Q: The target is the HTH-type transcriptional regulator MerD: MNAYTVSRLALDAGVSVHIVRDYLLRGLLRPVACTTGGYGLFDDAALQRLCFVRAAFEAGIGLGALARLCRALDAANCDETAAQLAVLRQFVERRREALANLEVQLAAMPTAPAQHAESLP

The starting binder is an antibody Fv: VH: EVQLQQSGPGLVKPSQTLSLTCAISGDSVSTTRAFWNWIRQSPSRGLEWLGRTDYRSSWYNDYAVSVKSRITINPDTSKNQFSLQLNSVTPEDTAVYYCAREGGSTDDSAYFWALTVWGQGTMVTVSS VL: QAVVTQPASVSGSPGQSITISCTGTSSDVLENNFVSWYQQHPGKAPKLIIYEDSKRPSGISYRFSGSKSGNTASLTISGLQAEDEANYYCSSFNINPSFGGGTKVTVL

The two are predicted to dock like this:
């Protein structure tokens, strides 16, 4: 079992220490232990959760929705966990559809001015 | 019981700096269980979040994009207070300014999605 | 741009129930975030009455209840009383709060 400090956790997840500490306050992360100096220690599961939460946040998922999921996971509430995962899957699908529509629009954009009709075979 | 008491001048001339102070009782500005916010309210803009300061082994600030180039929020641990400075004010900065605590009581950590305690408000008029 | 919208006013008679809506301007903004509600009497600071969609802080009457379904949050005031006449603001809270325009409640 690996033990991470806050600094190492942040480094391995590619985020600032400020982000890790913000997520601790908001209940998105939990340490597995604390040192005698009061520093949190984290395991591989904490790193996996941090990476997941960051990926979801960067995909446009709100910290409120993520907090609801993390609370359900920490409480081992299987019904609530399944409900919150279903909500997150809906958010991901809406974003995927939006990106797909944007790709269609980008593909239709002209790359040069005003060459109507002549650019078609 | 946490209380917030505001102080500062109510009249500021255009192009000058608006400065307000929020004194905290019943908690420490350096607590790791709260964030310290400034909000303003005007008839034209309604309630508008301006920024926040918080302590997590070091001080961090976050500011609203609309004021980011002009705003500074400073904690003062020796006086147990935090301040707002807004530079280069115009009449559009006329508002009631509030400080507010984000965070729940000391018994749980999961209350950061609410402004739980508010200062009394300070009416600031920007006028020549 | 407003992140959430509220009706400008709602009225009710003493003893009745009223509901104030708060709707996200984007398709899932309220479903994605936490909602809080604030009461503001004239000349006073806002006071938190609901947080995390439906929770009441200590000291807030059970007459105030919050709910959320999809992209719409609701504040219900049951047993309406004269002192409930105030402005009510919803807030969409992700990292930072965004406030609705407020709803004036009038007790008839």
């Amino acid at each position: 079992m690996n033990a991470y400090t806050v600094s190492r956790l942040a480094l391995d997840a590619g985020v600032s220490v400020h982000i890790v500490r913000d997520y601790l306050l908001r209940g998105l992360l939990r340490p597995v232990a604390c040192t005698t100096g009061g520093y949190g220690l984290f395991d591989d599961a904490a790193l996996q959760r941090l990476c997941f939460v960051r990926a979801a946040f960067e995909a446009g998922i709100g910290l409120g929705a993520l907090a609801r999921l993390c609370r359900a996971l920490d409480a081992a509430n299987c019904d609530e966990t399944a409900a919150q995962l279903a909500v997150l899957r809906q958010f991901v699908e809406r974003r995927r559809e939006a990106l797909a529509n944007l790709e269609v629009q980008l593909a239709a954009m002209p790359t040069a001015p005003a060459q109507h009709a002549e650019s078609l075979p | 019981e946490v209380q917030l008491q505001q102080s500062g001048p109510g009249l500021v001339k255009p192009s000058q700096t608006l400065s307000l102070t929020c004194a905290i009782s019943g908690d420490s500005v350096s607590t790791t269980r709260a964030f310290w916010n400034w909000i303003r309210q005007s008839p034209s803009r309604g309630l508008e979040w301006l920024g926040r300061t918080d302590y997590r082994s070091s001080w961090y600030n976050d500011y609203a994009v609309s004021v980011k180039s002009r705003i500074t929020i400073n904690p003062d641990t020796s006086k147990n207070q935090f301040s707002l400075q807004l530079n280069s004010v115009t009449p559009e900065d006329t508002a009631v300014y509030y400080c507010a605590r984000e965070g729940g009581s000391t018994d749980d950590s999961a209350y950061f999605w609410a402004l739980t305690v508010w200062g009394q408000g300070t009416m600031v008029t920007v006028s020549s | 741009q407003a992140v959430v919208t509220q009706p400008a006013s709602v009225s009710g008679s003493p003893g009745q129930s009223i509901t104030i809506s708060c709707t996200g301007t984007s398709s899932d903004v309220l479903e994605n975030n936490f909602v809080s509600w604030y009461q503001q009497h004239p000349g006073k600071a806002p006071k938190l009455i609901i947080y995390e969609d439906s929770k009441r802080p200590s000291g807030i009457s059970y007459r105030f209840s919050g709910s959320k379904s999809g992209n719409t949050a609701s504040l219900t005031i049951s047993g309406l009383q004269a002192e409930d006449e105030a402005n009510y603001y919803c807030s969409s809270f992700n990292i930072n709060p965004s406030f609705g325009g407020g709803t004036k409640v009038t007790v008839l």

Where do they meet?

A: Mostly along MerD's helices. VH faces the target's His18 to Arg26. VL covers its Gly60 to Gly62 loop, nearby hydrophobic residues, and a basic surface formed by Arg68, Arg71, Arg94 and Arg95. Numbering runs sequentially along each chain, without an antibody scheme. All structures and binding effects here are computed predictions, not laboratory measurements.

Q: What does VL F34D do?

A: This mutant is predicted to bind far worse than the start, which remains the baseline. Phe34, in CDR-L1, rests against MerD's Gly64, Ala67 and Arg68. With aspartate, no reliable binding arrangement emerges. Despite the positive charges nearby, a small acid probably cannot replace the ring's fit.

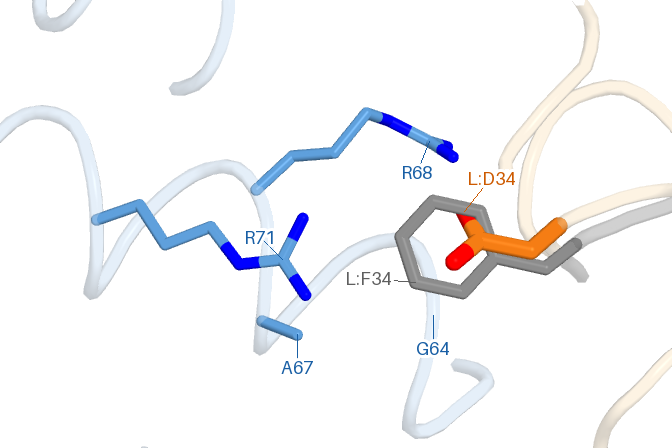
VL F34D overlaid on the baseline pose, with the old side chain gray, the new one orange, and MerD's Gly64, Ala67, Arg68 and Arg71 blue. Each close-up shows one of several predicted models, with close polar atoms joined by dashes; only those that persist from model to model count as bonds in the text.

Q: And VH F35N, in CDR-H1?

A: Computed binding goes up, and this becomes the baseline. Phenylalanine only grazes MerD's Asp22, Leu25 and Arg26, while the smaller, polar asparagine just brushes Arg26. VL Phe34 also loses its packing against the target's Ala67. These contacts do not explain the gain.

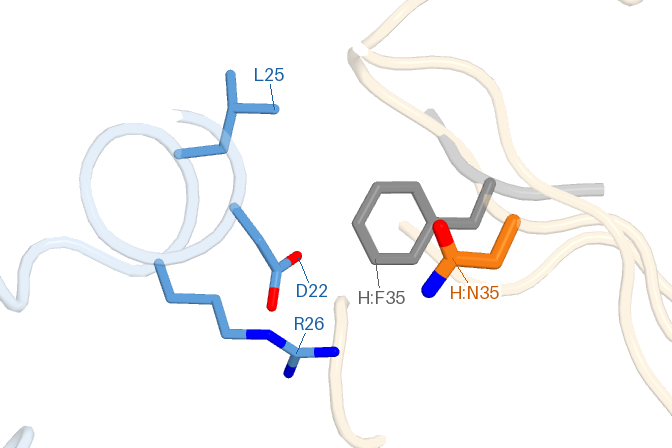
VH F35N beside MerD's Asp22, Leu25 and Arg26.

Q: What about VH Y60R, in CDR-H2?

A: The predicted effect is strongly negative, so tyrosine stays. Its ring lies against MerD's His18, whereas the mutant, with a flexible, charged side chain there, cannot be placed with confidence. That contact alone does not account for so large a drop.

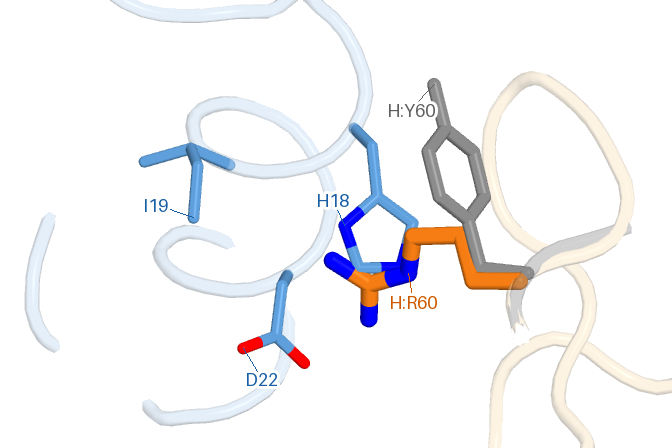
VH Y60R overlaid on the baseline pose, near MerD's His18, Ile19 and Asp22.

Q: How does VL F34W fare?

A: Computed binding goes down sharply, and the baseline holds. Phe34 sits against MerD's Gly64 and Arg68, and tryptophan leaves the docking uncertain. Since aspartate also fares badly, the position seems to need a particular size and shape, beyond simply being aromatic.

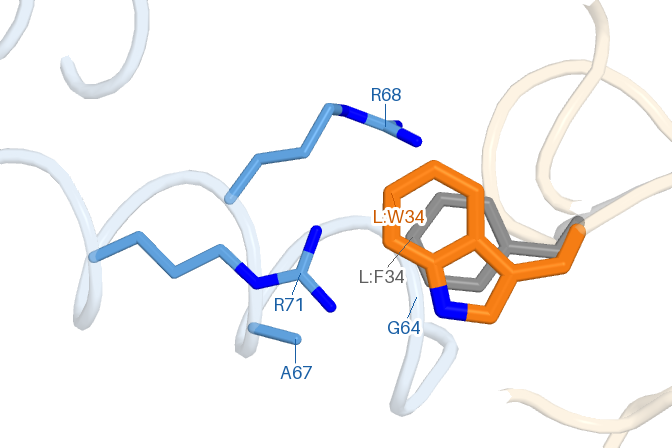
VL F34W superimposed on the baseline pose, with MerD's Gly64, Ala67, Arg68 and Arg71.

Q: What happens with VL N32T, in the same loop?

A: It is predicted to bind better and is carried forward. Asn32 hydrogen-bonds to the backbone of MerD's Gly60 and Gly62 and touches Ile61 and Phe91. Threonine gives up the Gly60 bond but adds packing against Ala65 and backbone-to-backbone bonds with Gly64 and Ala65. Its compact, branched shape may seat the loop more snugly.

Elsewhere, MerD's Arg68 trades a backbone hydrogen bond with VL Glu31 for one with VL Glu52 and gains a salt bridge to VL Asp53, while VL Asp28 loses its bridge to the target's Arg94. The benefit may therefore involve a wider adjustment.

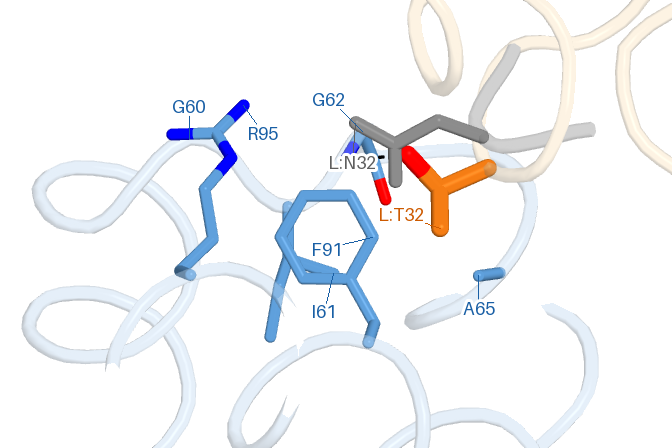
VL N32T among MerD's Gly60, Ile61, Gly62, Ala65 and Phe91.

Q: What does VH R56F do in CDR-H2?

A: It is predicted to destabilize the complex severely and is not kept. Arg56 lies along MerD's His18, Arg21 and Leu25 and forms a salt bridge with Asp22. The mutant has no dependable structure to inspect, but removing that bridge without a replacement is a plausible cost.

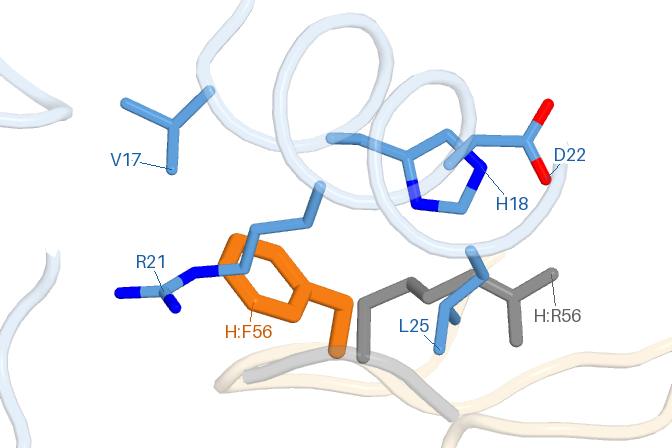
VH R56F overlaid on the baseline pose, near MerD's His18, Arg21, Asp22 and Leu25.

Q: And the reversal VH N35F?

A: It is predicted to bind worse, so Asn35 stays. Where asparagine hardly reaches MerD's Arg26, the ring presses against Leu25 and Arg26, and VH Arg56 gains a hydrogen bond to the target's His18. The result agrees with the earlier comparison, although the added contacts do not explain it.

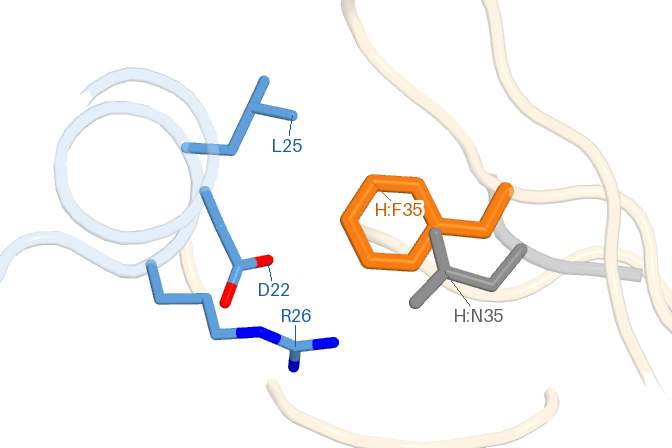
VH N35F next to MerD's Asp22, Leu25 and Arg26.

Q: What about combining VH D54L, VL F34L and VL E52Q?

A: Computed binding goes down steeply, and none is adopted. In the baseline, VH Asp54 hydrogen-bonds to MerD's His18, VL Phe34 covers its Gly64 and Arg68, and VL Glu52, in CDR-L2, pairs with its Arg71. The mutant's placement is unresolved. Losing the acids or the ring could each matter, but their effects cannot be separated.

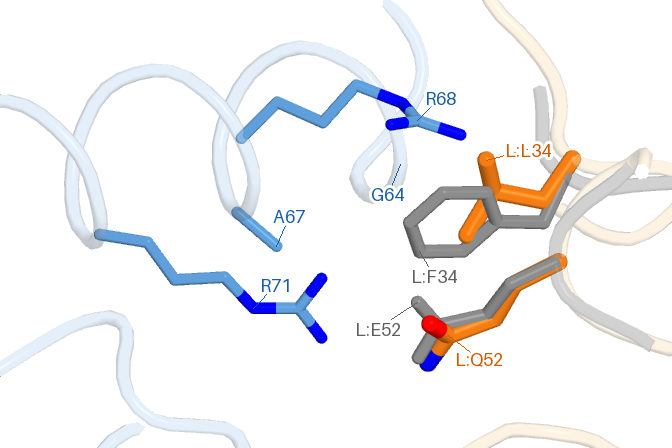
VL F34L and E52Q superimposed on the baseline pose, with MerD's Gly64, Ala67, Arg68 and Arg71.

Q: How does VH Y60R behave on the present baseline?

A: The predicted effect is roughly neutral, and the baseline stands. Arginine rests on MerD's His18 as tyrosine does, and VH Arg52 no longer sits near the like-charged target Arg26. Only VL N32T distinguishes this from the earlier Y60R mutant, so the outcome appears to depend on the rest of the binder.

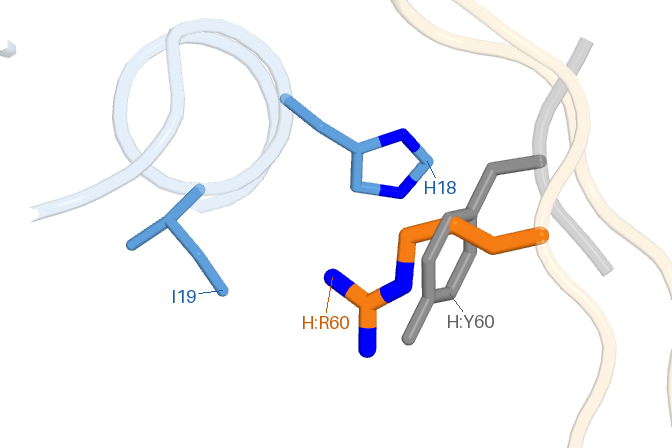
VH Y60R beside MerD's His18 and Ile19.

Q: What if VH Y60R comes with VH S58K and VL I95E?

A: Computed binding stays about level, so these are not carried forward. VH Lys58 skims MerD's His18, where serine has no lasting contact, and VH Arg60 still leans on that histidine. In CDR-L3, Ile95 touches the target's Phe57 and Leu63, while glutamate retains only Phe57, perhaps through the nonpolar part of its side chain.

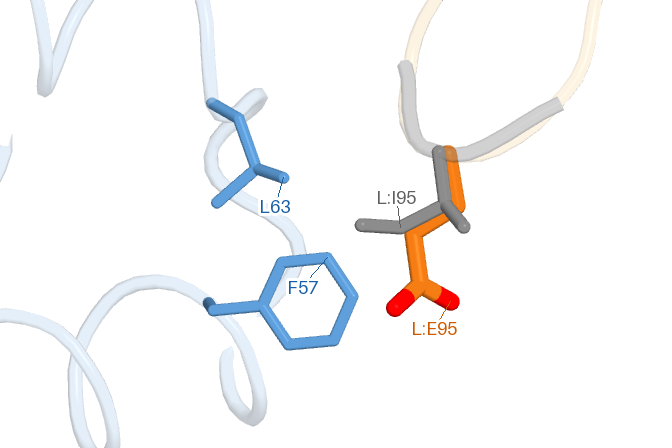
VL I95E with MerD's Phe57 and Leu63.

Q: What does VH W113F do in CDR-H3?

A: It is predicted to bind about as well, and tryptophan remains. The smaller ring keeps contact with MerD's Arg26 and Leu63 but loses Ala67, while VH Phe112 gains a backbone hydrogen bond to that arginine. Either aromatic side chain seems sufficient here.

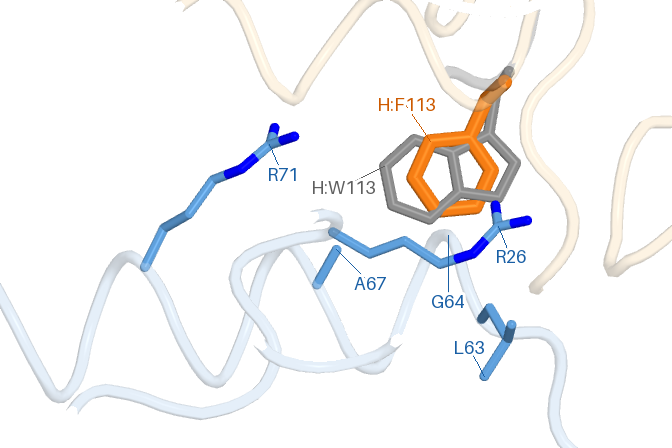
VH W113F near MerD's Arg26, Leu63 and Ala67.

Q: And VL D28L, in CDR-L1?

A: The predicted effect is negative, so aspartate is retained. Both side chains lie against MerD's Phe91, but only aspartate forms a salt bridge with Arg95. Charge pairing appears to be worth more here than added hydrophobicity.

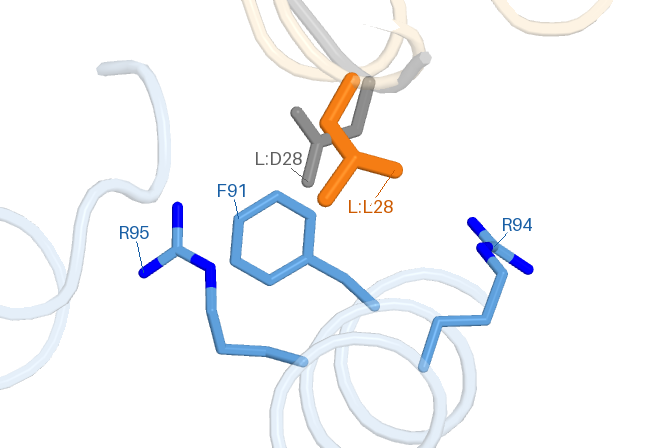
VL D28L beside MerD's Phe91, Arg94 and Arg95.

Q: How do VH R56F, VH Y60R and VL I95E fare together?

A: They are predicted to stabilize the complex, and all enter the baseline. VH Phe56 gives up arginine's bridge to MerD's Asp22, settles against Val6, Val17, Arg21 and Tyr39, and makes a backbone hydrogen bond with His18. VH Arg60 keeps the His18 contact and now bridges to Asp22, despite lying near the target's positive Arg21. That arginine gains hydrogen bonds with VH Asn35 and, through the backbone, VH Thr32 and Ala34. VL Glu95 again keeps MerD's Phe57 and loses Leu63.

A reasonable inference is that Arg60 takes over the charge pairing, freeing Phe56 to occupy a hydrophobic patch. That would fit the poor result for R56F alone, but no single substitution can take the credit.

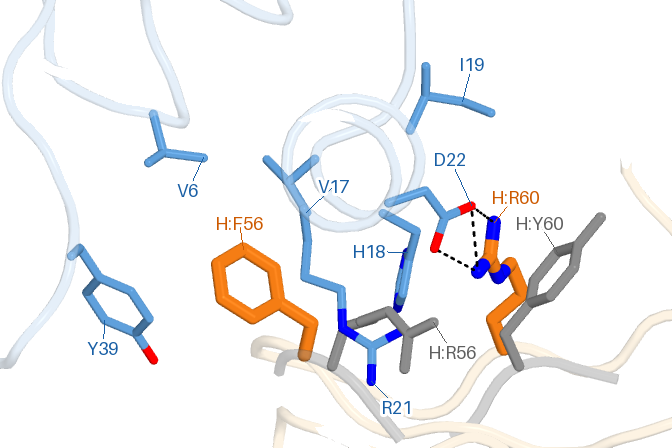
VH R56F and Y60R among MerD's Val6, Val17, His18, Arg21, Asp22 and Tyr39.

Q: What does VH N35F do in this setting?

A: Computed binding is essentially unchanged, and Asn35 stays. Its hydrogen bond to MerD's Arg21 gives way to ring packing against Arg21, Asp22 and Leu25. A backbone bond to that arginine is lost at VH Ala34 and gained at VH Tyr55. These exchanges may roughly cancel.

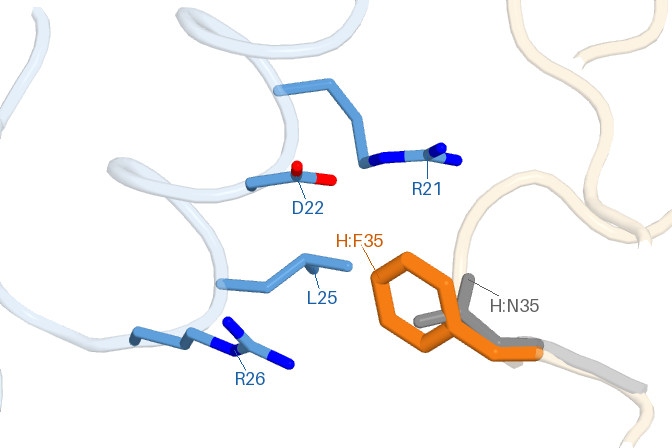
VH N35F with MerD's Arg21, Asp22, Leu25 and Arg26.

Q: What about VH F56Y with VL T32N and VL N94I?

A: This mutant is predicted to bind worse, leaving the baseline in place. VH Tyr56 makes the same contacts as phenylalanine. VL Asn32 keeps threonine's hydrogen bonds but loses packing against MerD's Ile61 and Ala65. In CDR-L3, Ile94 loses asparagine's hydrogen bond to the target's Leu63 backbone and scarcely meets that residue. VH Trp113 and VL Phe34 also release MerD's Ala67, although VL Asp28 regains its bridge to Arg94. The VL substitutions look the likelier causes, but neither is isolated here.

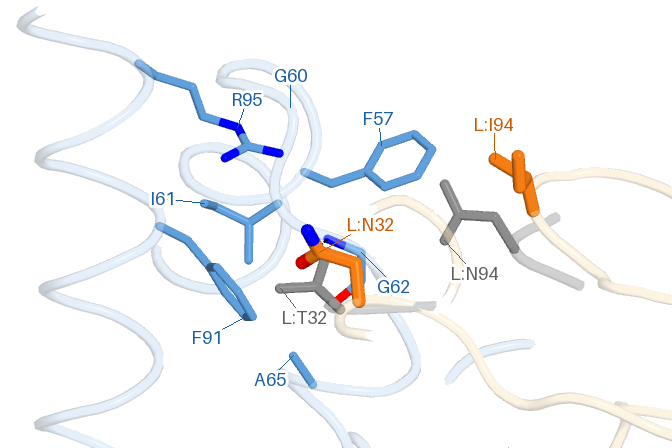
VL T32N and N94I near MerD's Phe57, Ile61, Gly62, Ala65 and Phe91.

Q: Which design comes out best overall?

A: The one carrying VH F35N, R56F and Y60R with VL N32T and I95E: VH: EVQLQQSGPGLVKPSQTLSLTCAISGDSVSTTRANWNWIRQSPSRGLEWLGRTDYFSSWRNDYAVSVKSRITINPDTSKNQFSLQLNSVTPEDTAVYYCAREGGSTDDSAYFWALTVWGQGTMVTVSS VL: QAVVTQPASVSGSPGQSITISCTGTSSDVLETNFVSWYQQHPGKAPKLIIYEDSKRPSGISYRFSGSKSGNTASLTISGLQAEDEANYYCSSFNENPSFGGGTKVTVL

It is predicted to bind far better than the start, and its modelled interface is confident.

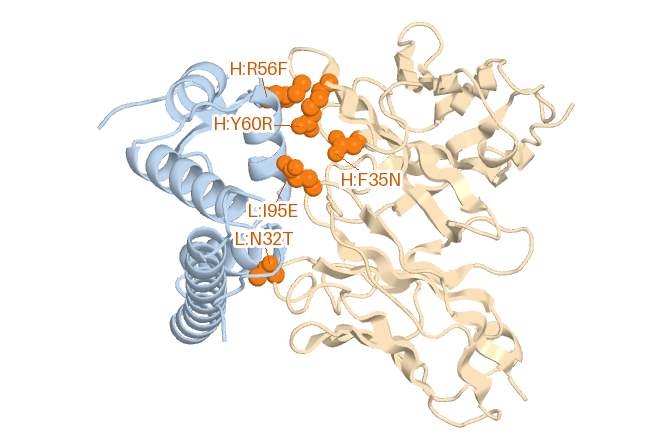
The whole final complex, with MerD pale blue, the binder pale orange, and side chains that differ from the start as orange spheres.

Q: What does MerD want from a binder?

A: In VL, the predictions favor a close fit around the target's Ile61 to Arg68, with threonine at 32, phenylalanine at 34 and probably a hydrogen-bonding asparagine at 94. Acids at VL 28, 31, 52 and 53 meet MerD's arginines, though only Asp28 is examined alone.

In VH, they favor Phe56 on the target's Val6, Val17 and Tyr39 patch, together with Arg60 pairing with its Asp22. Aromatic residues at VH 112 and 113 cover MerD's Leu25, Arg26 and Leu63, with tryptophan or phenylalanine acceptable at 113. Asparagine at VH 35 matches or beats phenylalanine, and VL 95 accepts glutamate in the combinations tried.

The predictions argue against aspartate or tryptophan at VL 34, leucine at VL 28, and removing VH Arg56 without giving MerD's Asp22 another positive partner.